The target is a PTS EIIA type-2 domain-containing protein from Tetragenococcus.

Target sequence: MKHDQLFNIYKEQNFSSKEEILTFLSKESCKYTGISNIEFKNEILKREEQGSIEIAPGVLLPHFESSSFIKSKIFILPIKPEIKEWNEEIQNVHLVIAILLKTDEDSSIKQKITQFTRKLADDDYLDRLMNAETKNNN

Starting minibinder: MSEKEKKKEEKKKEAELFKELLKAEGEKDPPPSFEEFLEEMEKNGEFRKLIKVLKAGEPIVKFLARD

In silico complex, binder last:
């Protein structure tokens, strides 16, 4: 059983709305946090109020930091079929990448998050996340 | 450690993060603040996609720069 995976890819989940995606993320994070599902959702919505989370057309990067997280997590959600409306400014969502940041995280984990964050500027990498297994899925 | 020393240490770590994000090698000057860094990258159109990621992910970048 793999307990310390930073990267978690969830395919074929059949999400039909923003609310279903946020509910799924809150449930998956409960294993690693002491915050409620409602508080989790509020932190994501609070982030949206601070500025756009869209990093490319239809690709969202919701995130927040908490001292209640036991470990940092990256959840990668390919969305098929796409969500037509996320909010008034974001349409046609087909990839959600959630980053949950543990306060005072180890530098080795921060380095992995840094390398991942840089790759998000590469459209070919985003396409690979959306459409295919990573090679470490072997 | 004083607040001034903590701010100086945070800026140093921020600079190291910017070097890694750019895959920069052998630069001579200390990196600018996050805001100055973004302004310089916007003047260079080749970094448009990275700028969008860093703006949308600013709390992540700040988190990664902290000790």
């Amino acid at each position: 059983m793999k307990h310390d995976q930073l990267f978690n890819i969830y395919k074929e989940q059949n999400f039909s709305s923003k609310e279903e995606i946020l509910t799924f993320l809150s449930k998956e994070s409960c294993k690693y946090t002491g915050i409620s599902n409602i508080e989790f959702k509020n932190e994501i919505l609070k982030r949206e109020e601070q500025g756009s989370i869209e990093i490319a057309p239809g690709v969202l990067l919701p995130h927040f930091e908490s001292s209640s997280f036991i470990k940092s997590k990256i959840f990668i959600l390919p969305i098929k079929p796409e969500i037509k409306e996320w909010n008034e400014e974001i349409q046609n969502v087909h990839l959600v990448i959630a980053i949950l940041l543990k306060t005072d995280e180890d530098s080795s984990i921060k380095q992995k998050i840094t390398q991942f964050t840089r790759k998000l500027a590469d459209d070919d990498y985003l396409d690979r996340l959306m459409n295919a297994e990573t090679k470490n899925n072997n | 450690m004083s607040e001034k020393e903590k701010k100086k240490e945070e800026k140093k770590k921020e600079a190291e993060l910017f070097k890694e994000l750019l895959k920069a090698e052998g630069e001579k000057d200390p990196p600018p603040s996050f805001e100055e860094f973004l302004e310089e990258m916007e003047k260079n159109g080749e970094f448009r996609k990275l700028i969008k990621v860093l703006k949308a992910g600013e709390p992540i970048v700040k988190f990664l720069a902290r000790d």

Every structure and effect on binding here is a computer prediction, not a measurement.

The first candidate, p.Val53Ile + p.Ala56Phe, alters the binder's third helix. Val53 rests against target Ile55, Leu120 and Ala121, while Ala56 touches target Ile53 and makes a backbone hydrogen bond to Arg47. The predicted consequence is greatly weakened binding, with no reliable placement on the target. Both side chains grow, so crowding is plausible, though neither can be blamed alone.

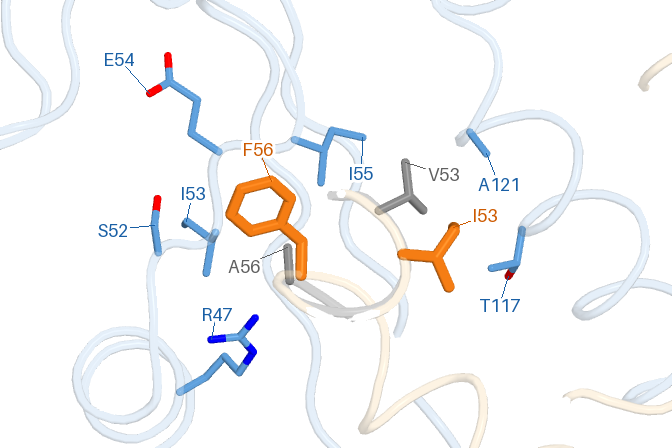
Binder p.Val53Ile + p.Ala56Phe, with old side chains in gray, new ones in orange, and target residues including Arg47, Ile55 and Ala121 in blue. Only one of the repeated predictions is pictured each time, with dashes for its possible hydrogen bonds; the description keeps to bonds found in a majority of the models.

The starting design remains the parent, the best so far, and receives p.Phe63Leu. Phe63 lies against target Glu65, Leu101, Lys102, Glu105 and Lys110, with a backbone hydrogen bond to Lys110. Evaluated computationally, the mutation hurts binding badly. No convincing complex emerges, suggesting that leucine, though hydrophobic, cannot replace the broad aromatic ring.

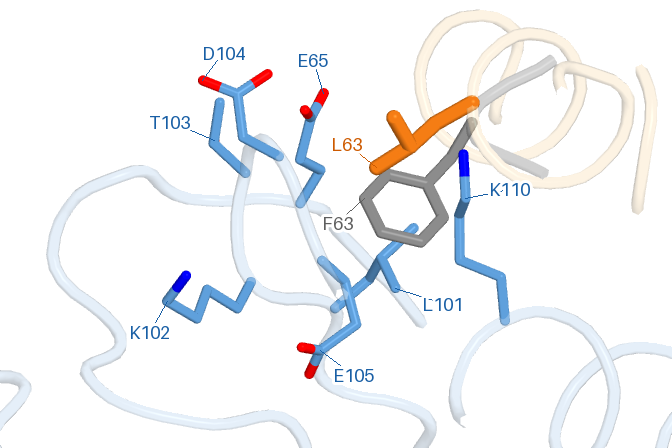
Binder p.Phe63Leu among target Glu65, Leu101, Lys102 and Lys110.

Next comes p.Leu21Phe + p.Ala56Lys. Leu21, in the first helix, touches target Thr114 and Arg118, and Ala56 meets target Arg47 and Ile53. On this prediction, binding would be far weaker. The binder's position is uncertain, but lysine may bring unwelcome bulk and positive charge near Arg47.

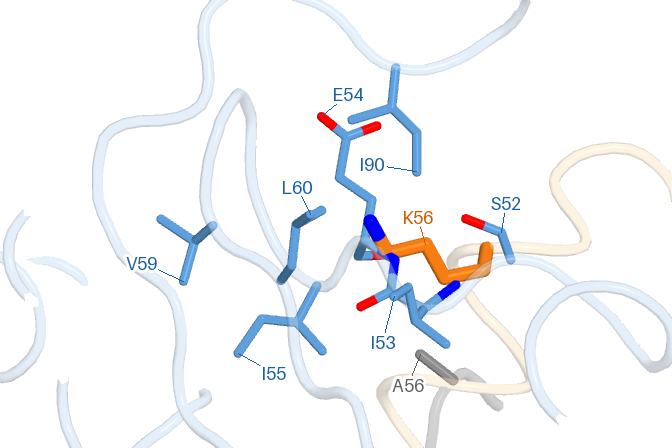
Binder p.Ala56Lys overlaid on the parent's pose, near target Ile53, Glu54 and Ile55.

With p.Gly57Asn, a side chain appears where the third helix only grazes target Leu61 and His63. The expected result is much weaker binding, without a dependable bound arrangement. Glycine's value may lie in taking up so little room, letting the helix approach closely.

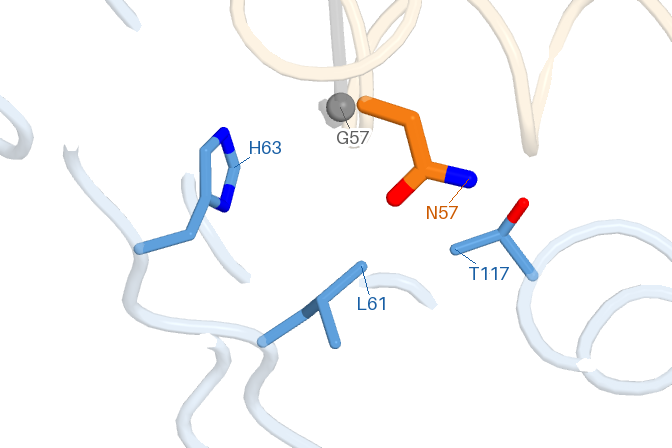
Binder p.Gly57Asn beside target Leu61, His63 and Thr117.

The pair p.Lys52Tyr + p.Ile60Leu also sits in the third helix. Lys52 leans on target Ile55, and Ile60 on target Leu61, His63, Ile99 and Leu101. When modelled, the pair helps binding, and this candidate becomes the parent. Tyr52 only brushes Ile55, while Leu60 exchanges Leu61 for target Thr117. Elsewhere, binder Glu25 gains contact with target Thr114 and a salt bridge to Arg118, and binder Ala56 reaches Ile55. Leucine's different branching may let the binder settle better, although either mutation could be responsible.

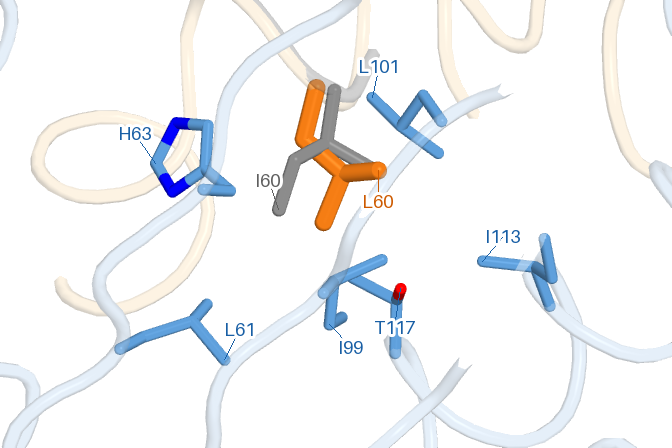
Binder p.Ile60Leu among target His63, Ile99, Leu101 and Thr117.

The new parent receives p.Ala24Ser + p.Arg66Glu. Ala24, in the first helix, touches target Thr114. Arg66, in the binder's tail, forms a salt bridge with target Glu65 and a backbone hydrogen bond to Lys110. Binding is predicted to be far weaker, and no clear docking remains. Reversing the charge probably turns attraction to Glu65 into repulsion, with serine's share unknown.

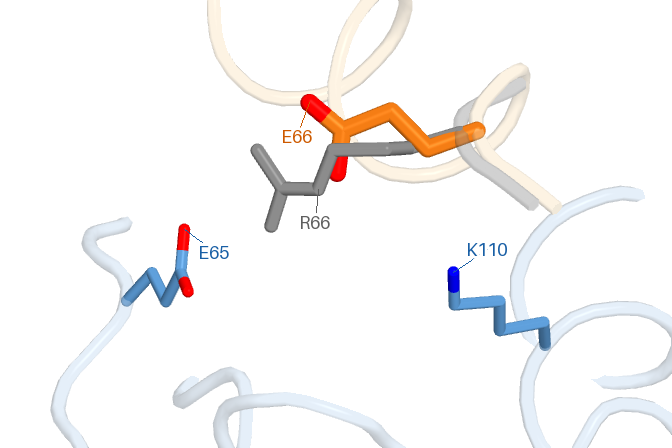
Binder p.Arg66Glu near target Glu65 and Lys110.

In p.Leu64Glu + p.Arg66Glu, the same swap opposite target Glu65 accompanies replacement of Leu64, which nestles against target Lys110, Ile113 and Thr114. The computed consequence is severely weakened binding, with no trustworthy complex. Beyond possible repulsion at the tail, glutamate would likely be costly to pull out of water and press against nonpolar Ile113.

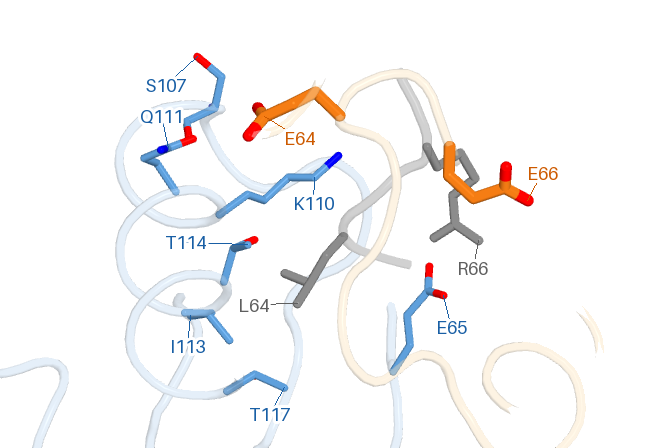
Binder p.Leu64Glu + p.Arg66Glu overlaid on the parent's pose, with target Glu65, Lys110 and Ile113.

The candidate p.Gly57Gln + p.Leu60Gln replaces a glycine now skimming target Arg47 and His63, and a leucine seated on target His63, Ile99, Leu101 and Thr117. In the calculation, this hurts binding greatly and leaves the placement unresolved. One glutamine may crowd the helix while the other puts a polar amide on a largely greasy patch.

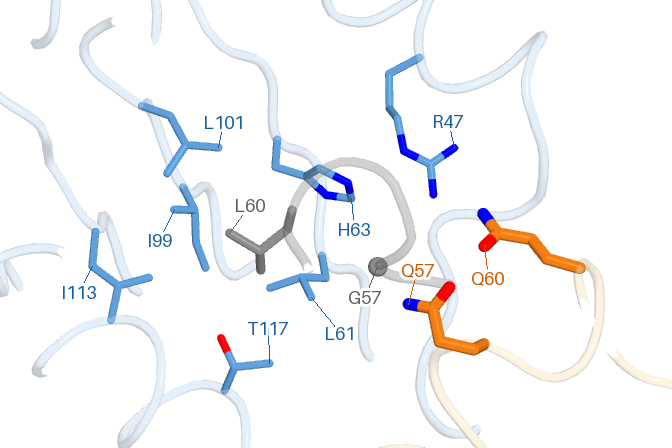
Binder p.Gly57Gln + p.Leu60Gln overlaid on the parent's pose, with target His63, Ile99 and Leu101.

The mutation p.Glu46Gln neutralizes a third-helix residue that has no consistent contact with the target. On this prediction, binding would be far stronger, and the candidate takes over as parent. Gln46 forms a hydrogen bond to the backbone of target Ala121. Its amide can donate a hydrogen bond to a carbonyl, which charged glutamate cannot, and shedding negative charge near target Asp122 and Asp123 may also help.

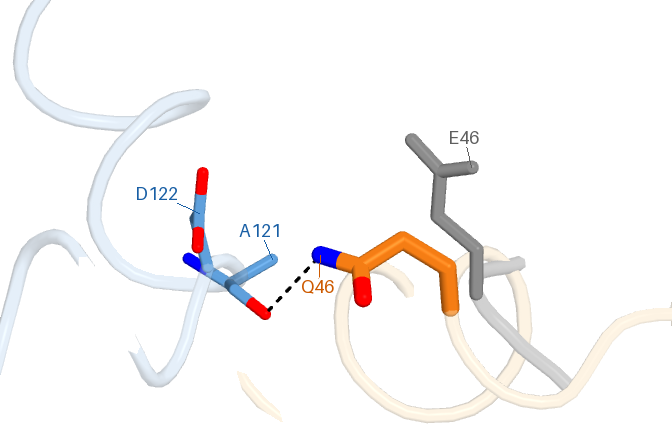
Binder p.Glu46Gln beside target Ala121 and Asp122.

Next, p.Leu64Pro changes the third-helix leucine that lies on target Lys110, Ile113 and Thr114. The predicted effect is a steep loss of binding, with no credible bound structure. Proline lacks the backbone hydrogen that helices rely on, so it probably distorts this turn as well as removing leucine's hydrophobic contact.

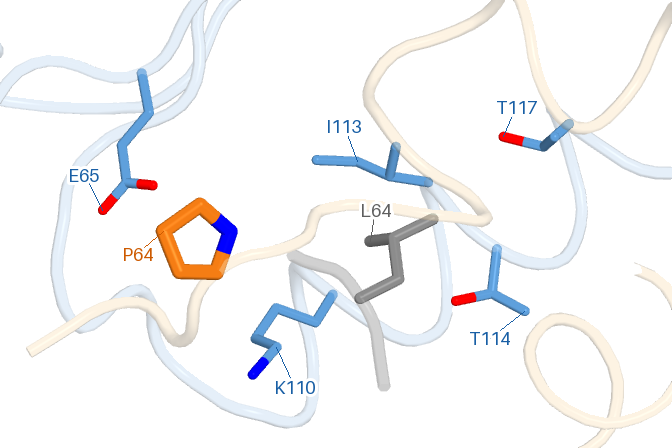
Binder p.Leu64Pro overlaid on the parent's pose, near target Lys110, Ile113 and Thr114.

Valine enters both contacting helices in p.Ala24Val + p.Leu50Val. In this parent, Ala24 makes a backbone hydrogen bond to target Gln111, and Leu50 presses against target Arg118 and Ala121. Evaluated computationally, the pair hurts binding substantially, and its contacts cannot be assigned. Valine branches close to the backbone and suits helices less well than either original residue, which could matter at either site.

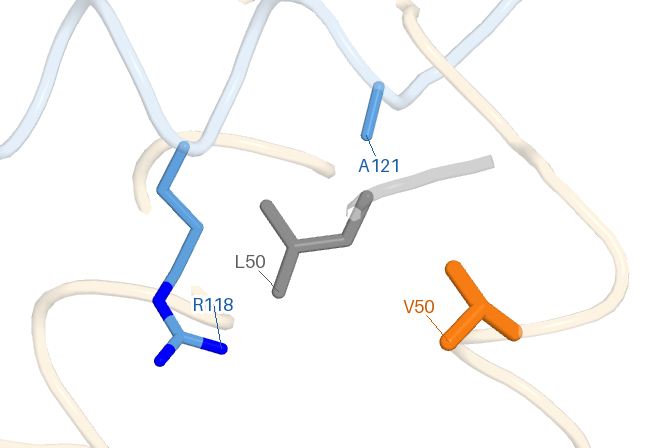
Binder p.Leu50Val overlaid on the parent's pose, beside target Arg118 and Ala121.

The mutation p.Leu21Asn replaces a leucine that now only lightly touches target Thr114 and Arg118. Binding is expected to be much weaker, and the binder finds no definite position. Such faint contacts do not explain the loss; perhaps leucine supports the binder's own fold.

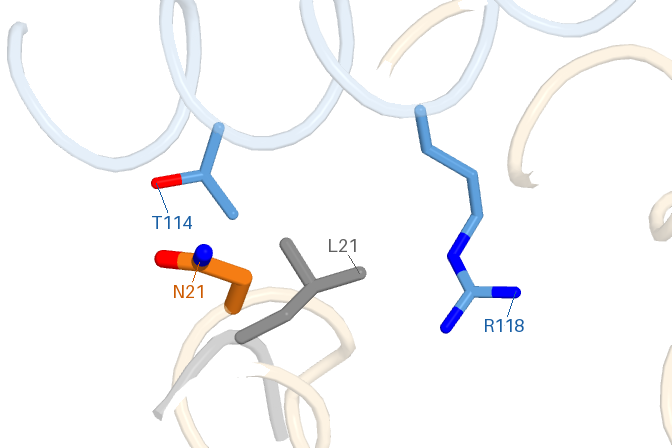
Binder p.Leu21Asn overlaid on the parent's pose, near target Thr114 and Arg118.

In p.Ala56Gln + p.Leu60Met, both side chains lengthen. Ala56 sits against target Arg47, Ile53 and Ile55, and Leu60 against target His63, Ile99 and Leu101. The modelled consequence is greatly weakened binding, without a reliable complex. Glutamine may not fit alanine's space, and flexible methionine may fill leucine's less neatly.

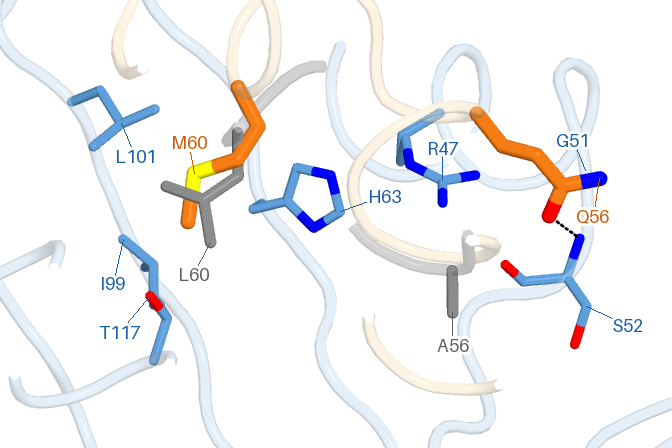
Binder p.Ala56Gln + p.Leu60Met with target Arg47, His63, Ile99 and Leu101.

The pair p.Gly57Glu + p.Pro59Glu puts acids near target Arg47 and His63, which Gly57 grazes and Pro59 contacts more fully. When modelled, it hurts binding badly, leaving no convincing fit. Any attraction to Arg47 seems to be outweighed, possibly by crowding at binder position 57 or the loss of proline's rigid ring.

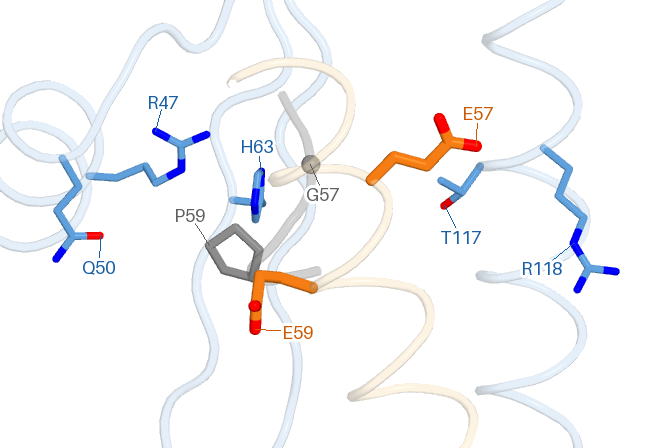
Binder p.Gly57Glu + p.Pro59Glu near target Arg47, Gln50 and His63.

With p.Gln46Ser, a shorter polar residue replaces the glutamine that hydrogen bonds to the backbone of target Ala121. On this prediction, binding would be weaker, so glutamine stays. Ser46 makes no lasting target contact. Serine is also neutral and can donate a hydrogen bond, which suggests that reach matters here.

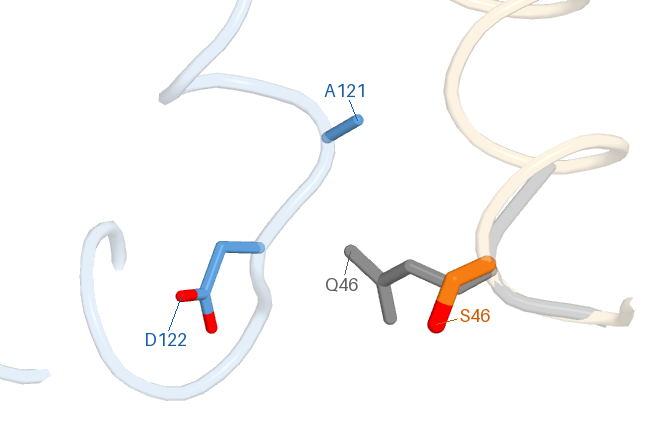
Binder p.Gln46Ser beside target Ala121 and Asp122.

The mutation p.Ala56Gly strips the methyl group from a residue that touches target Ile53 and Ile55 and makes a backbone hydrogen bond to Arg47. The predicted result is far weaker binding, with no settled placement. The methyl probably supplies both a snug hydrophobic contact and helix stability that glycine lacks.

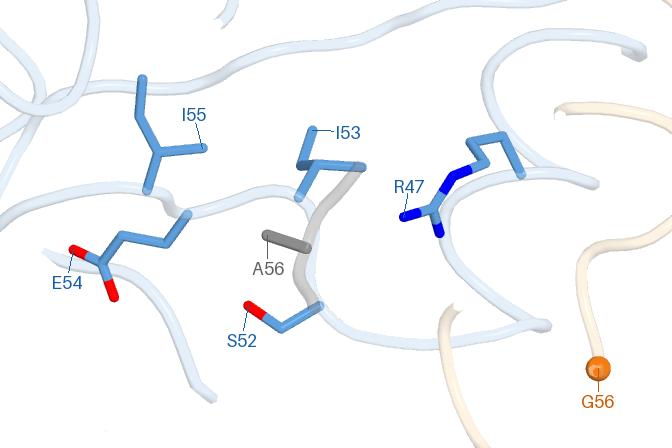
Binder p.Ala56Gly overlaid on the parent's pose, near target Arg47, Ile53 and Ile55.

The candidate p.Asn44Tyr + p.Ala56Lys changes a loop asparagine with no persistent target contact, along with that same alanine beside target Arg47, Ile53 and Ile55. In the calculation, the pair hurts binding severely, and no dependable interface appears. As in the earlier lysine candidate, a long, charged side chain may not suit this small site, though tyrosine could contribute.

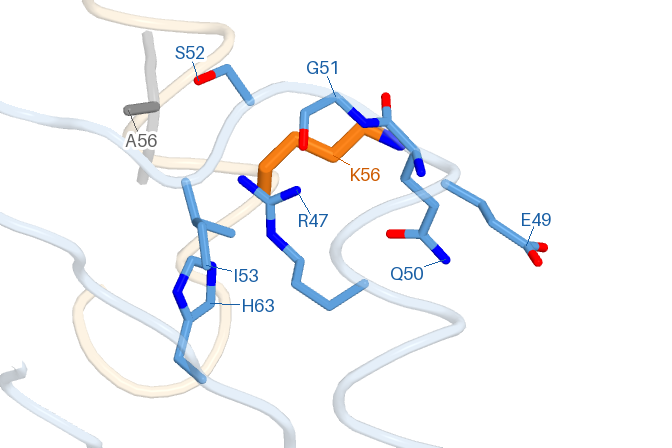
Binder p.Ala56Lys overlaid on the parent's pose, near target Arg47, Gln50 and Ile53.

In p.Glu25Leu + p.Lys49Arg, both original residues form salt bridges: Glu25 with target Arg118, while also touching Thr114, and Lys49 with target Asp123. Binding is predicted to be far weaker. Arg49 keeps its bridge and adds contact with the target's Ala56 and Ala121. Leu25 rests on target Thr117 and Arg118 but cannot pair charges, and binder Ala24 loses its hydrogen bond to target Gln111. The added packing apparently fails to repay the lost polar interactions.

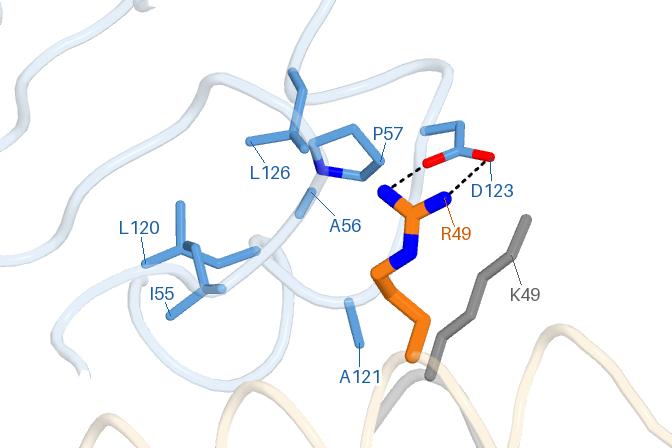
Binder p.Lys49Arg among target Ala56, Ala121 and Asp123.

The pair p.Leu50Tyr + p.Gly57Met enlarges the leucine lying on target Arg118 and Ala121 and the glycine skimming target Arg47 and His63. The expected consequence is much weaker binding, with the binder's position unresolved. Either larger side chain could hold the third helix away from the target.

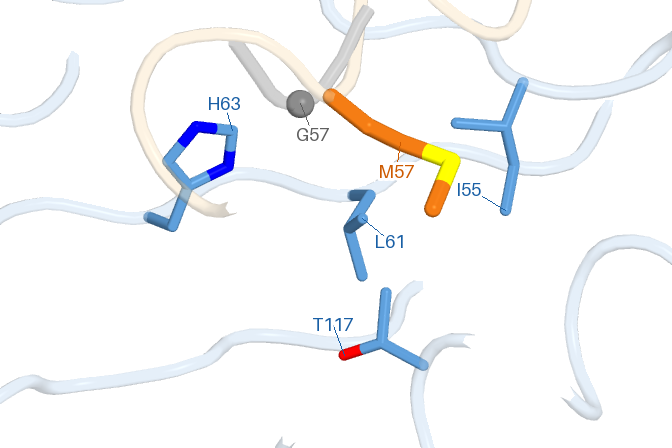
Binder p.Gly57Met near target Ile55, Leu61, His63 and Thr117.

The best design overall carries p.Glu46Gln + p.Lys52Tyr + p.Ile60Leu. It has a confidently modelled interface and is predicted to bind far better than the starting design.

Final sequence: MSEKEKKKEEKKKEAELFKELLKAEGEKDPPPSFEEFLEEMEKNGQFRKLIYVLKAGEPLVKFLARD

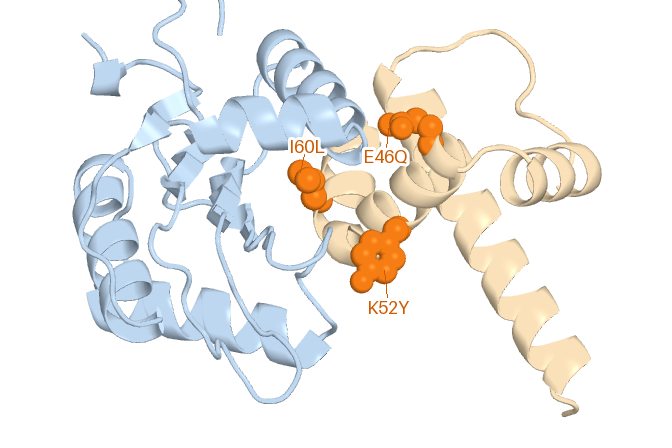
The final complex, with the target in pale blue, the binder in pale orange, and the side chains of binder Gln46, Tyr52 and Leu60 as orange spheres.

For this target, the predictions favor a helix with a closely fitted hydrophobic face. Binder Leu50, Tyr52 and Val53 together cover the region around target Ile55 and Ala121. Binder Pro59 meets target Arg47 and His63, Leu60 sits on target Ile99 and Leu101, and Leu64 lies against target Ile113 and Thr114. Single mutations support an aromatic ring at binder position 63, alanine at 56, glycine at 57 and a hydrophobic residue at 21.

Around that face, the predictions favor polar groups with suitable reach and charge. The clearest case is binder Gln46, whose neutral amide reaches the backbone of target Ala121. Binder Glu25, Lys49 and Arg66 pair with target Arg118, Asp123 and Glu65, respectively, although no candidate isolates their contributions.

The predictions argue against proline at binder position 64 and against shortening residues 46 or 56. On the less direct evidence of paired mutations, they also discourage extra bulk at 56, polar side chains at 60 and 64, and giving up the salt bridges at the edge of the interface.